Refining a nanobody against a NIPSNAP domain protein

The surface this nanobody covers is made mostly of loops: the target's N-terminal tail, a loop bearing a proline and a histidine, and an alanine-rich turn from a strand into a helix. The target is a NIPSNAP domain-containing protein from Paenibacillaceae. All structures and binding effects here are computed rather than measured, and may be mistaken.

Target sequence: MKGRGAMFKCFVEYRIASEHCSAYTQWMKARLVDNPHVHLYEGTEQPGLYVEVWEAATEGAAEQMKKERCDERSAWHEMTCWVPGGPSKVHAWIFRAV

Starting nanobody: EVKLVESGGGLVQPGGSLRLSCAASGSLDDFTLVGWYRQTPGKQRDLVADINRGGRPFYGDSVKGRFTISRDNTKNTVYLQMNSLKPEDTAVYYCYGFTTTNELYWGQGTQVTVSS

Backbone model:
Amino acid sequence: MKGRGAMFKCFVEYRIASEHCSAYTQWMKARLVDNPHVHLYEGTEQPGLYVEVWEAATEGAAEQMKKERCDERSAWHEMTCWVPGGPSKVHAWIFRAV
Amino acid sequence: EVKLVESGGGLVQPGGSLRLSCAASGSLDDFTLVGWYRQTPGKQRDLVADINRGGRPFYGDSVKGRFTISRDNTKNTVYLQMNSLKPEDTAVYYCYGFTTTNELYWGQGTQVTVSS
Repeated sequence: MKGRGAMFKCFVEYRIASEHCSAYTQWMKARLVDNPHVHLYEGTEQPGLYVEVWEAATEGAAEQMKKERCDERSAWHEMTCWVPGGPSKVHAWIFRAV
Repeated sequence: EVKLVESGGGLVQPGGSLRLSCAASGSLDDFTLVGWYRQTPGKQRDLVADINRGGRPFYGDSVKGRFTISRDNTKNTVYLQMNSLKPEDTAVYYCYGFTTTNELYWGQGTQVTVSS
């Protein structure tokens, strides 16, 4: 149906070590300025647990966002030095709006 | 009903410029994000650029430095200035928008053809 469609979202979840949260927050705020389709949340009962929500208008765009977000060659990889357990503890999933 | 209407597509030579317009039937402030995807035959639509209510833009890597997105809230219109056009920019360009109520809207599309 032209005019209306299903939104897709890529969720990216990780923990940031407490001693790195200030550096992480400063770094991430700068990145959010350049990425208006990305929204950041922190767990209300789990300090240091973060979820990024990436909004996409197609499934293919969501898949590309996930691929780029998790690519070790991208600037996004820099934050994995603040994640306990490293890059393998950054988890990403794509969901369709229902 | 909310509608997005594109205009400004056409045929242009490599190195040329076009400006696309996307007019919203209601208030542009009803959208948290408005922008452009493009589609070549047989492929999915790819994100080109978008802009939020605060005026912060995003550009896909293939268009960064060549395309500029902007918004005019008094005209309820988003513009895509496309400079230094290349044959690979040939596509149908679709305006899209995410509303404050988490709904996705698409325009009908406008053809851009970059050819000698």

Numbering runs sequentially along each chain, without an antibody scheme. Residues belong to the nanobody unless marked as the target's. At the outset, CDR1 and CDR2 cover target P36 and H37, CDR3 follows the tail, and framework Y37 and W106 rest on target A57 and T58. Each round modifies the current lead, initially this starting design.

Round 1 tries N52W in CDR2, where the asparagine rests against target P36. The variant scores far below the lead. No reliable binding pose emerges, possibly because the space beside the proline cannot take a tryptophan.

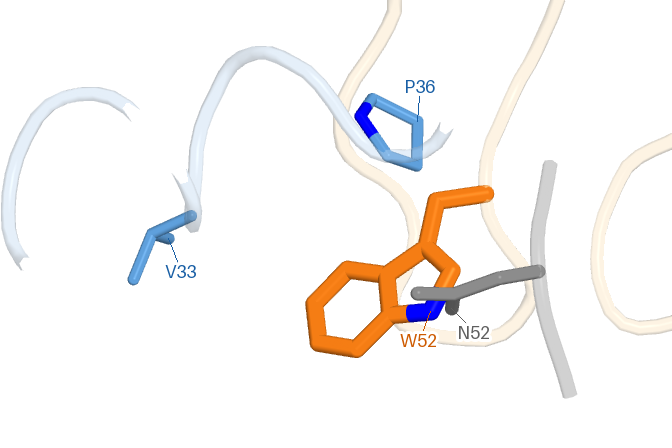
N52W near target V33 and P36, with the old side chain gray, the new one orange and target residues blue. Dashes in these pictures mark polar contacts in a single prediction; the text follows the consensus of the predictions, so the two can differ.

Round 2 pairs F98W and N102D in CDR3. F98 lies against target M7, E55, A56 and A57, while N102 touches target M7. The pair is expected to reduce affinity. W98 loses target A57, and L104 slips off target G5. D102 keeps target M7 but sits near the like charge of target E55. Either bulk or repulsion could be responsible.

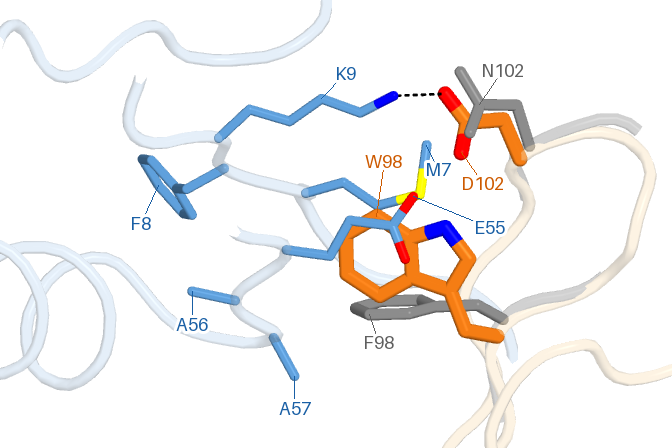
F98W and N102D with target M7, K9, E55, A56 and A57.

Round 3 combines Y96E and Y105L, replacing CDR3 tyrosines that contact target A57 and R4, respectively. This is predicted to destabilize the complex severely. The placement becomes uncertain. Burying a carboxylate against alanine may be costly, but the two replacements cannot be separated.

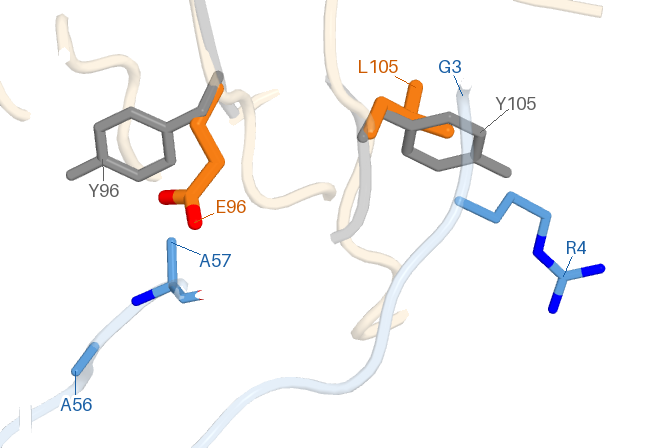
Y96E and Y105L overlaid on the lead's pose, near target R4 and A57.

In round 4, L33I alters the CDR1 leucine touching target P36 and H37, and F98L alters the ring over target M7 and E55 to A57. The design underperforms badly in silico and has no dependable pose. Both side chains remain hydrophobic, which suggests that shape matters at one or both sites.

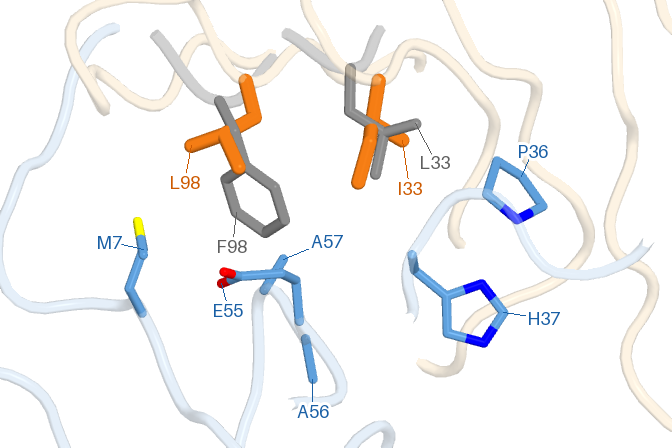
L33I and F98L with target M7, P36, H37 and E55 to A57.

Round 5 makes E103D, shortening a CDR3 glutamate that forms a salt bridge with target R4. Predicted affinity is essentially unchanged, and the lead stays. The aspartate finds no lasting partner, so this bridge probably contributes little.

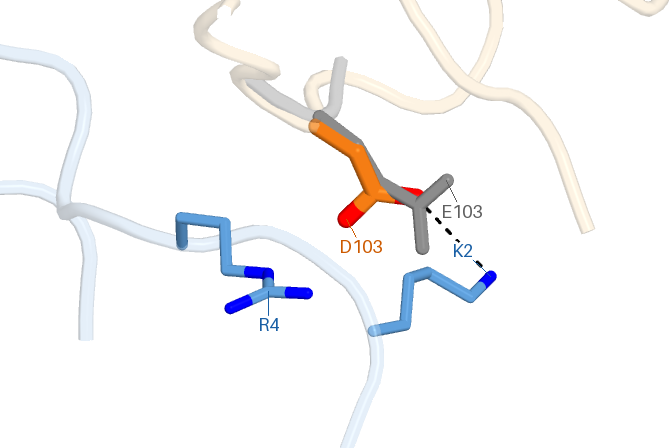
E103D beside target K2 and R4.

Round 6 returns to the asparagine against target P36 with N52F. A large drop in affinity is expected. As with tryptophan, the nanobody cannot be placed with confidence, again suggesting too little room for a ring.

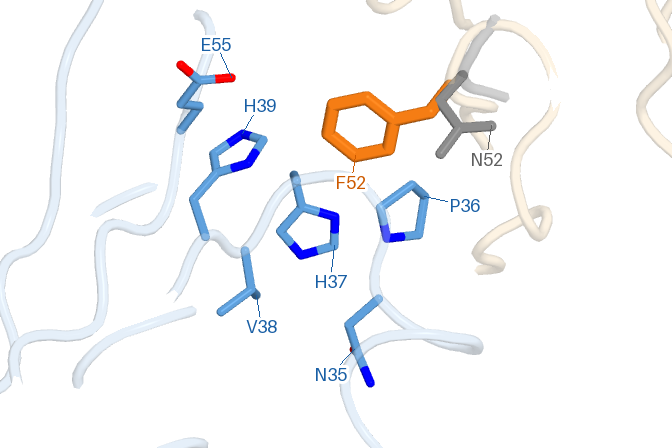
N52F overlaid on the lead's pose, near target N35, P36 and H37.

Round 7 tests F58L in CDR2, where the phenylalanine lies on target P36 and H37. It scores far below the lead, with no clear pose. Flat aromatic rings stack well on proline and histidine, and a branched leucine likely cannot supply that fit.

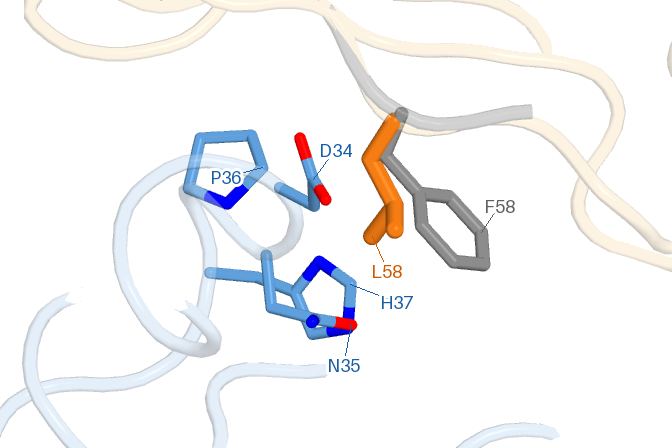
F58L overlaid on the lead's pose, near target P36 and H37.

Round 8 joins R56K, at a CDR2 arginine touching target V33, with F98L, at the ring over target M7 and E55 to A57. The complex is predicted to be strongly destabilized, and its geometry is unresolved. Sharing F98L with round 4 casts suspicion on the lost ring, although that replacement is not tested alone.

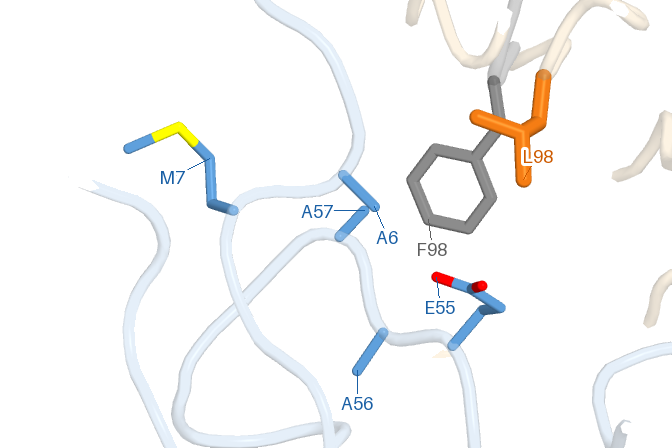
F98L with target M7, E55, A56 and A57.

Round 9 brings D50Y and F58N to CDR2. D50 only grazes target P36 and H37, whereas F58 lies against them. The variant falls far short of the lead in silico and yields no trustworthy pose. Losing the ring at 58 could be enough, as in round 7, leaving the tyrosine's effect unknown.

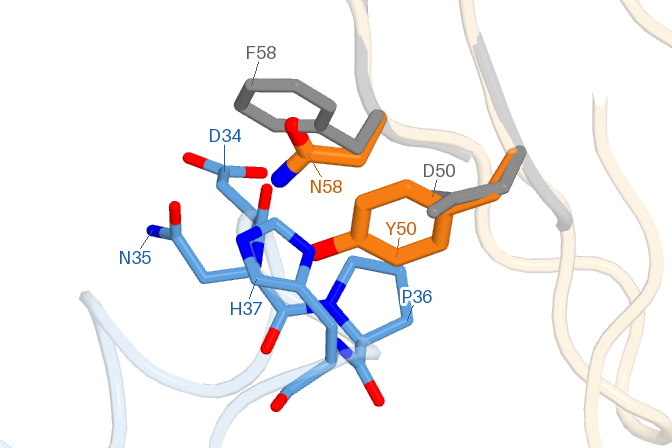
D50Y and F58N overlaid on the lead's pose, near target P36 and H37.

Round 10 applies N102D alone, at the asparagine touching target M7. It is expected to enhance affinity and becomes the current lead. The aspartate forms a salt bridge with target K9, which apparently outweighs repulsion from nearby target E55. That bridge is absent in round 2, so F98W probably drove the loss there.

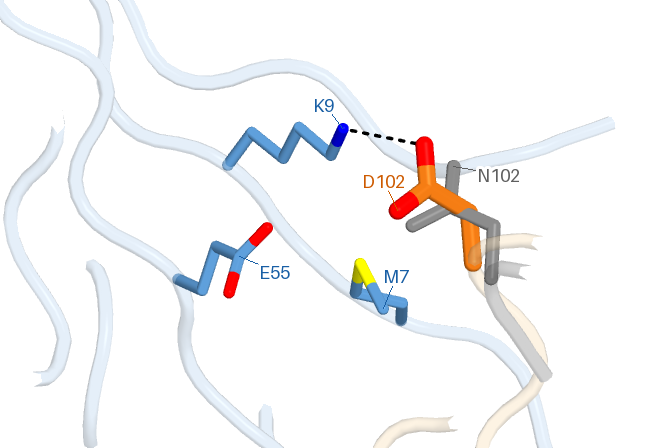
N102D with target M7, K9 and E55.

Round 11 makes Y105F, removing the hydroxyl from the ring against target R4. The variant scores level with the lead and is not kept. Phenylalanine preserves the contact, so the hydroxyl seems dispensable here.

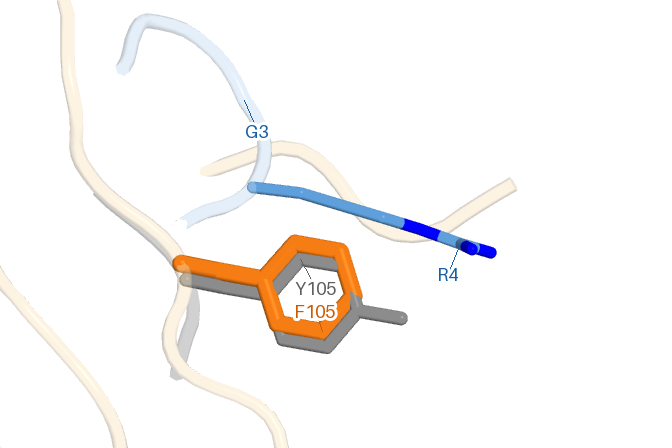
Y105F beside target G3 and R4.

Round 12 introduces R56G and P57A in CDR2. R56 leans on target V33, and P57 brushes target D34 and P36. The pair outperforms the lead by a wide margin in silico and is carried forward, along with N102D. Both new residues touch the target only lightly, but D50 gains a hydrogen bond to target H37. Along the tail, K3 meets target M1 and Y105 meets target K2, while contacts from E103 to target R4, L104 to target G5 and W106 to target M1 are lost. Shedding a long side chain and a rigid proline may let CDR2 settle more closely, though neither replacement can take sole credit.

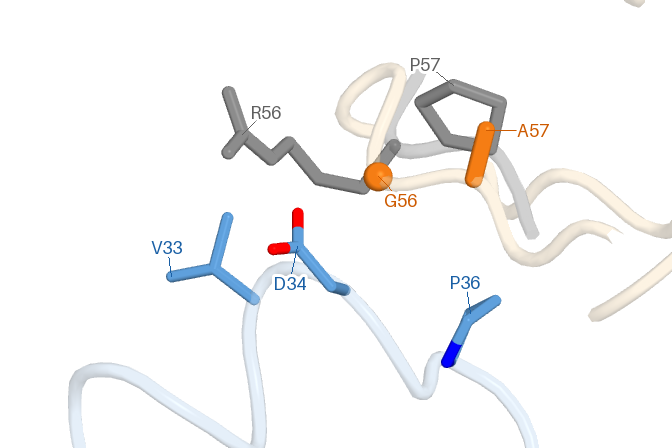
R56G and P57A with target V33, D34 and P36.

Round 13 tries F58Y, adding a hydroxyl to the ring on target P36 and H37. Expected affinity hardly moves, so the lead retains phenylalanine. Tyrosine keeps both contacts and reaches target N35, while the tail contacts reshuffle. Set beside leucine, this suggests that the aromatic ring is the important feature.

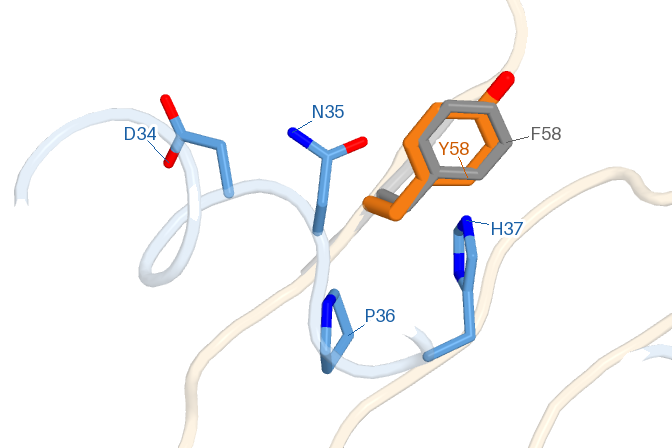
F58Y with target N35, P36 and H37.

Round 14 couples D50Y with L104F. D50 hydrogen-bonds to target H37, and L104 in CDR3 touches target G5 and A57 while bonding backbone to backbone with target R4. The pair is predicted to destabilize the complex greatly. No convincing pose remains. The tyrosine may disrupt the bond to the histidine, or either ring may crowd its site.

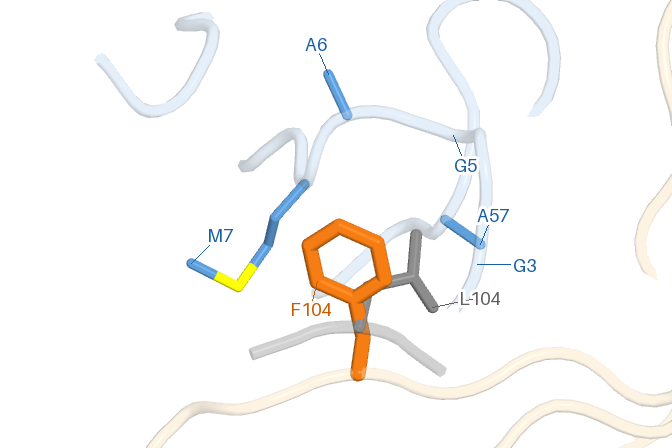
L104F with target G5, M7 and A57.

Round 15 makes A57Y and F58M. The nanobody's A57 skims target V33, D34 and P36, and F58 covers target P36 and H37. The design scores far below the lead, and its placement is uncertain. It both removes the ring at 58 and adds bulk next door, and either could explain the result.

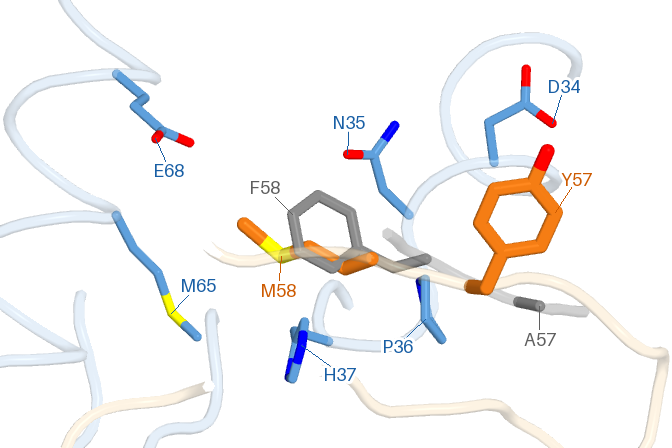
A57Y and F58M with target D34, P36, H37, M65 and E68.

Round 16 combines N52S, at the asparagine against target P36, with L104I, at the leucine on target G5 and A57. Affinity is expected to fall sharply. Serine scarcely reaches the proline, and D50 loses its bond to target H37. I104 touches target A6, M7 and A57, and its backbone bond moves from target R4 to G3. A looser CDR2 or a shifted tail could be the cause.

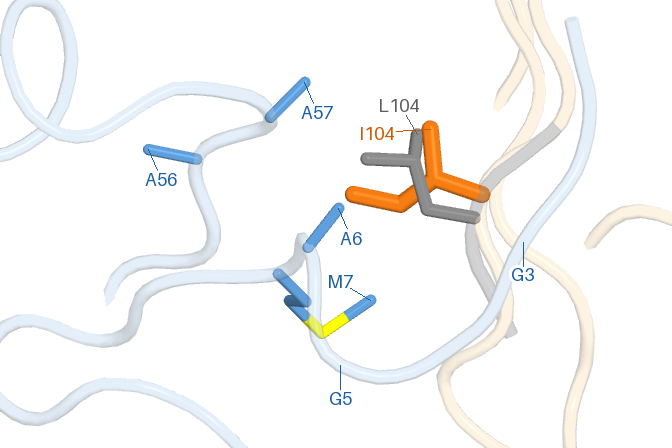
L104I with target G3, A6, M7 and A57.

The best design overall is the round 12 lead, carrying R56G, P57A and N102D. It scores far above the start and has a confidently predicted interface.

Final nanobody: EVKLVESGGGLVQPGGSLRLSCAASGSLDDFTLVGWYRQTPGKQRDLVADINRGGGAFYGDSVKGRFTISRDNTKNTVYLQMNSLKPEDTAVYYCYGFTTTDELYWGQGTQVTVSS

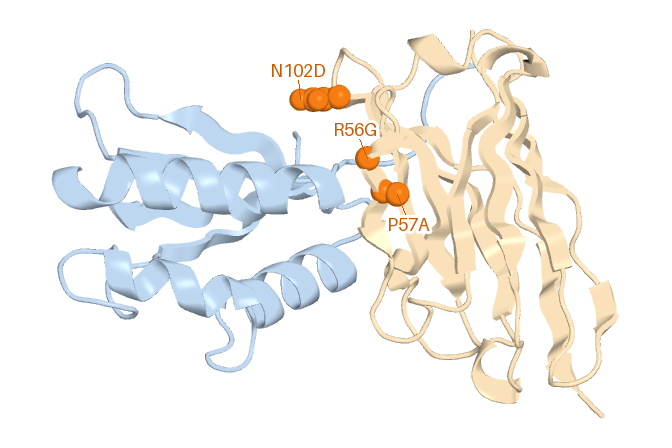
The final complex, with the target pale blue, the nanobody pale orange and side chains that differ from the start as orange spheres.

The predictions favor a binder that fits closely around two patches. At target P36 and H37, they favor phenylalanine or tyrosine at 58, asparagine at 52 and an aspartate at 50 that bonds to the histidine, with L33 alongside and small residues at 56 and 57 taken together. Around target M7 and A57, the favored design keeps Y37, Y96, F98, L104 and W106 as a largely aromatic cover, though these are not tested individually. An aspartate at 102 is preferred for pairing with target K9.

Contacts with the target's tail vary between designs, and conservative replacements at 103 and 105 are tolerated without predicted gain. The clearest things to avoid are a bulky ring at 52 and loss of the ring at 58. Evidence from paired replacements also argues against resizing F98, altering L104 or putting tyrosine at 50.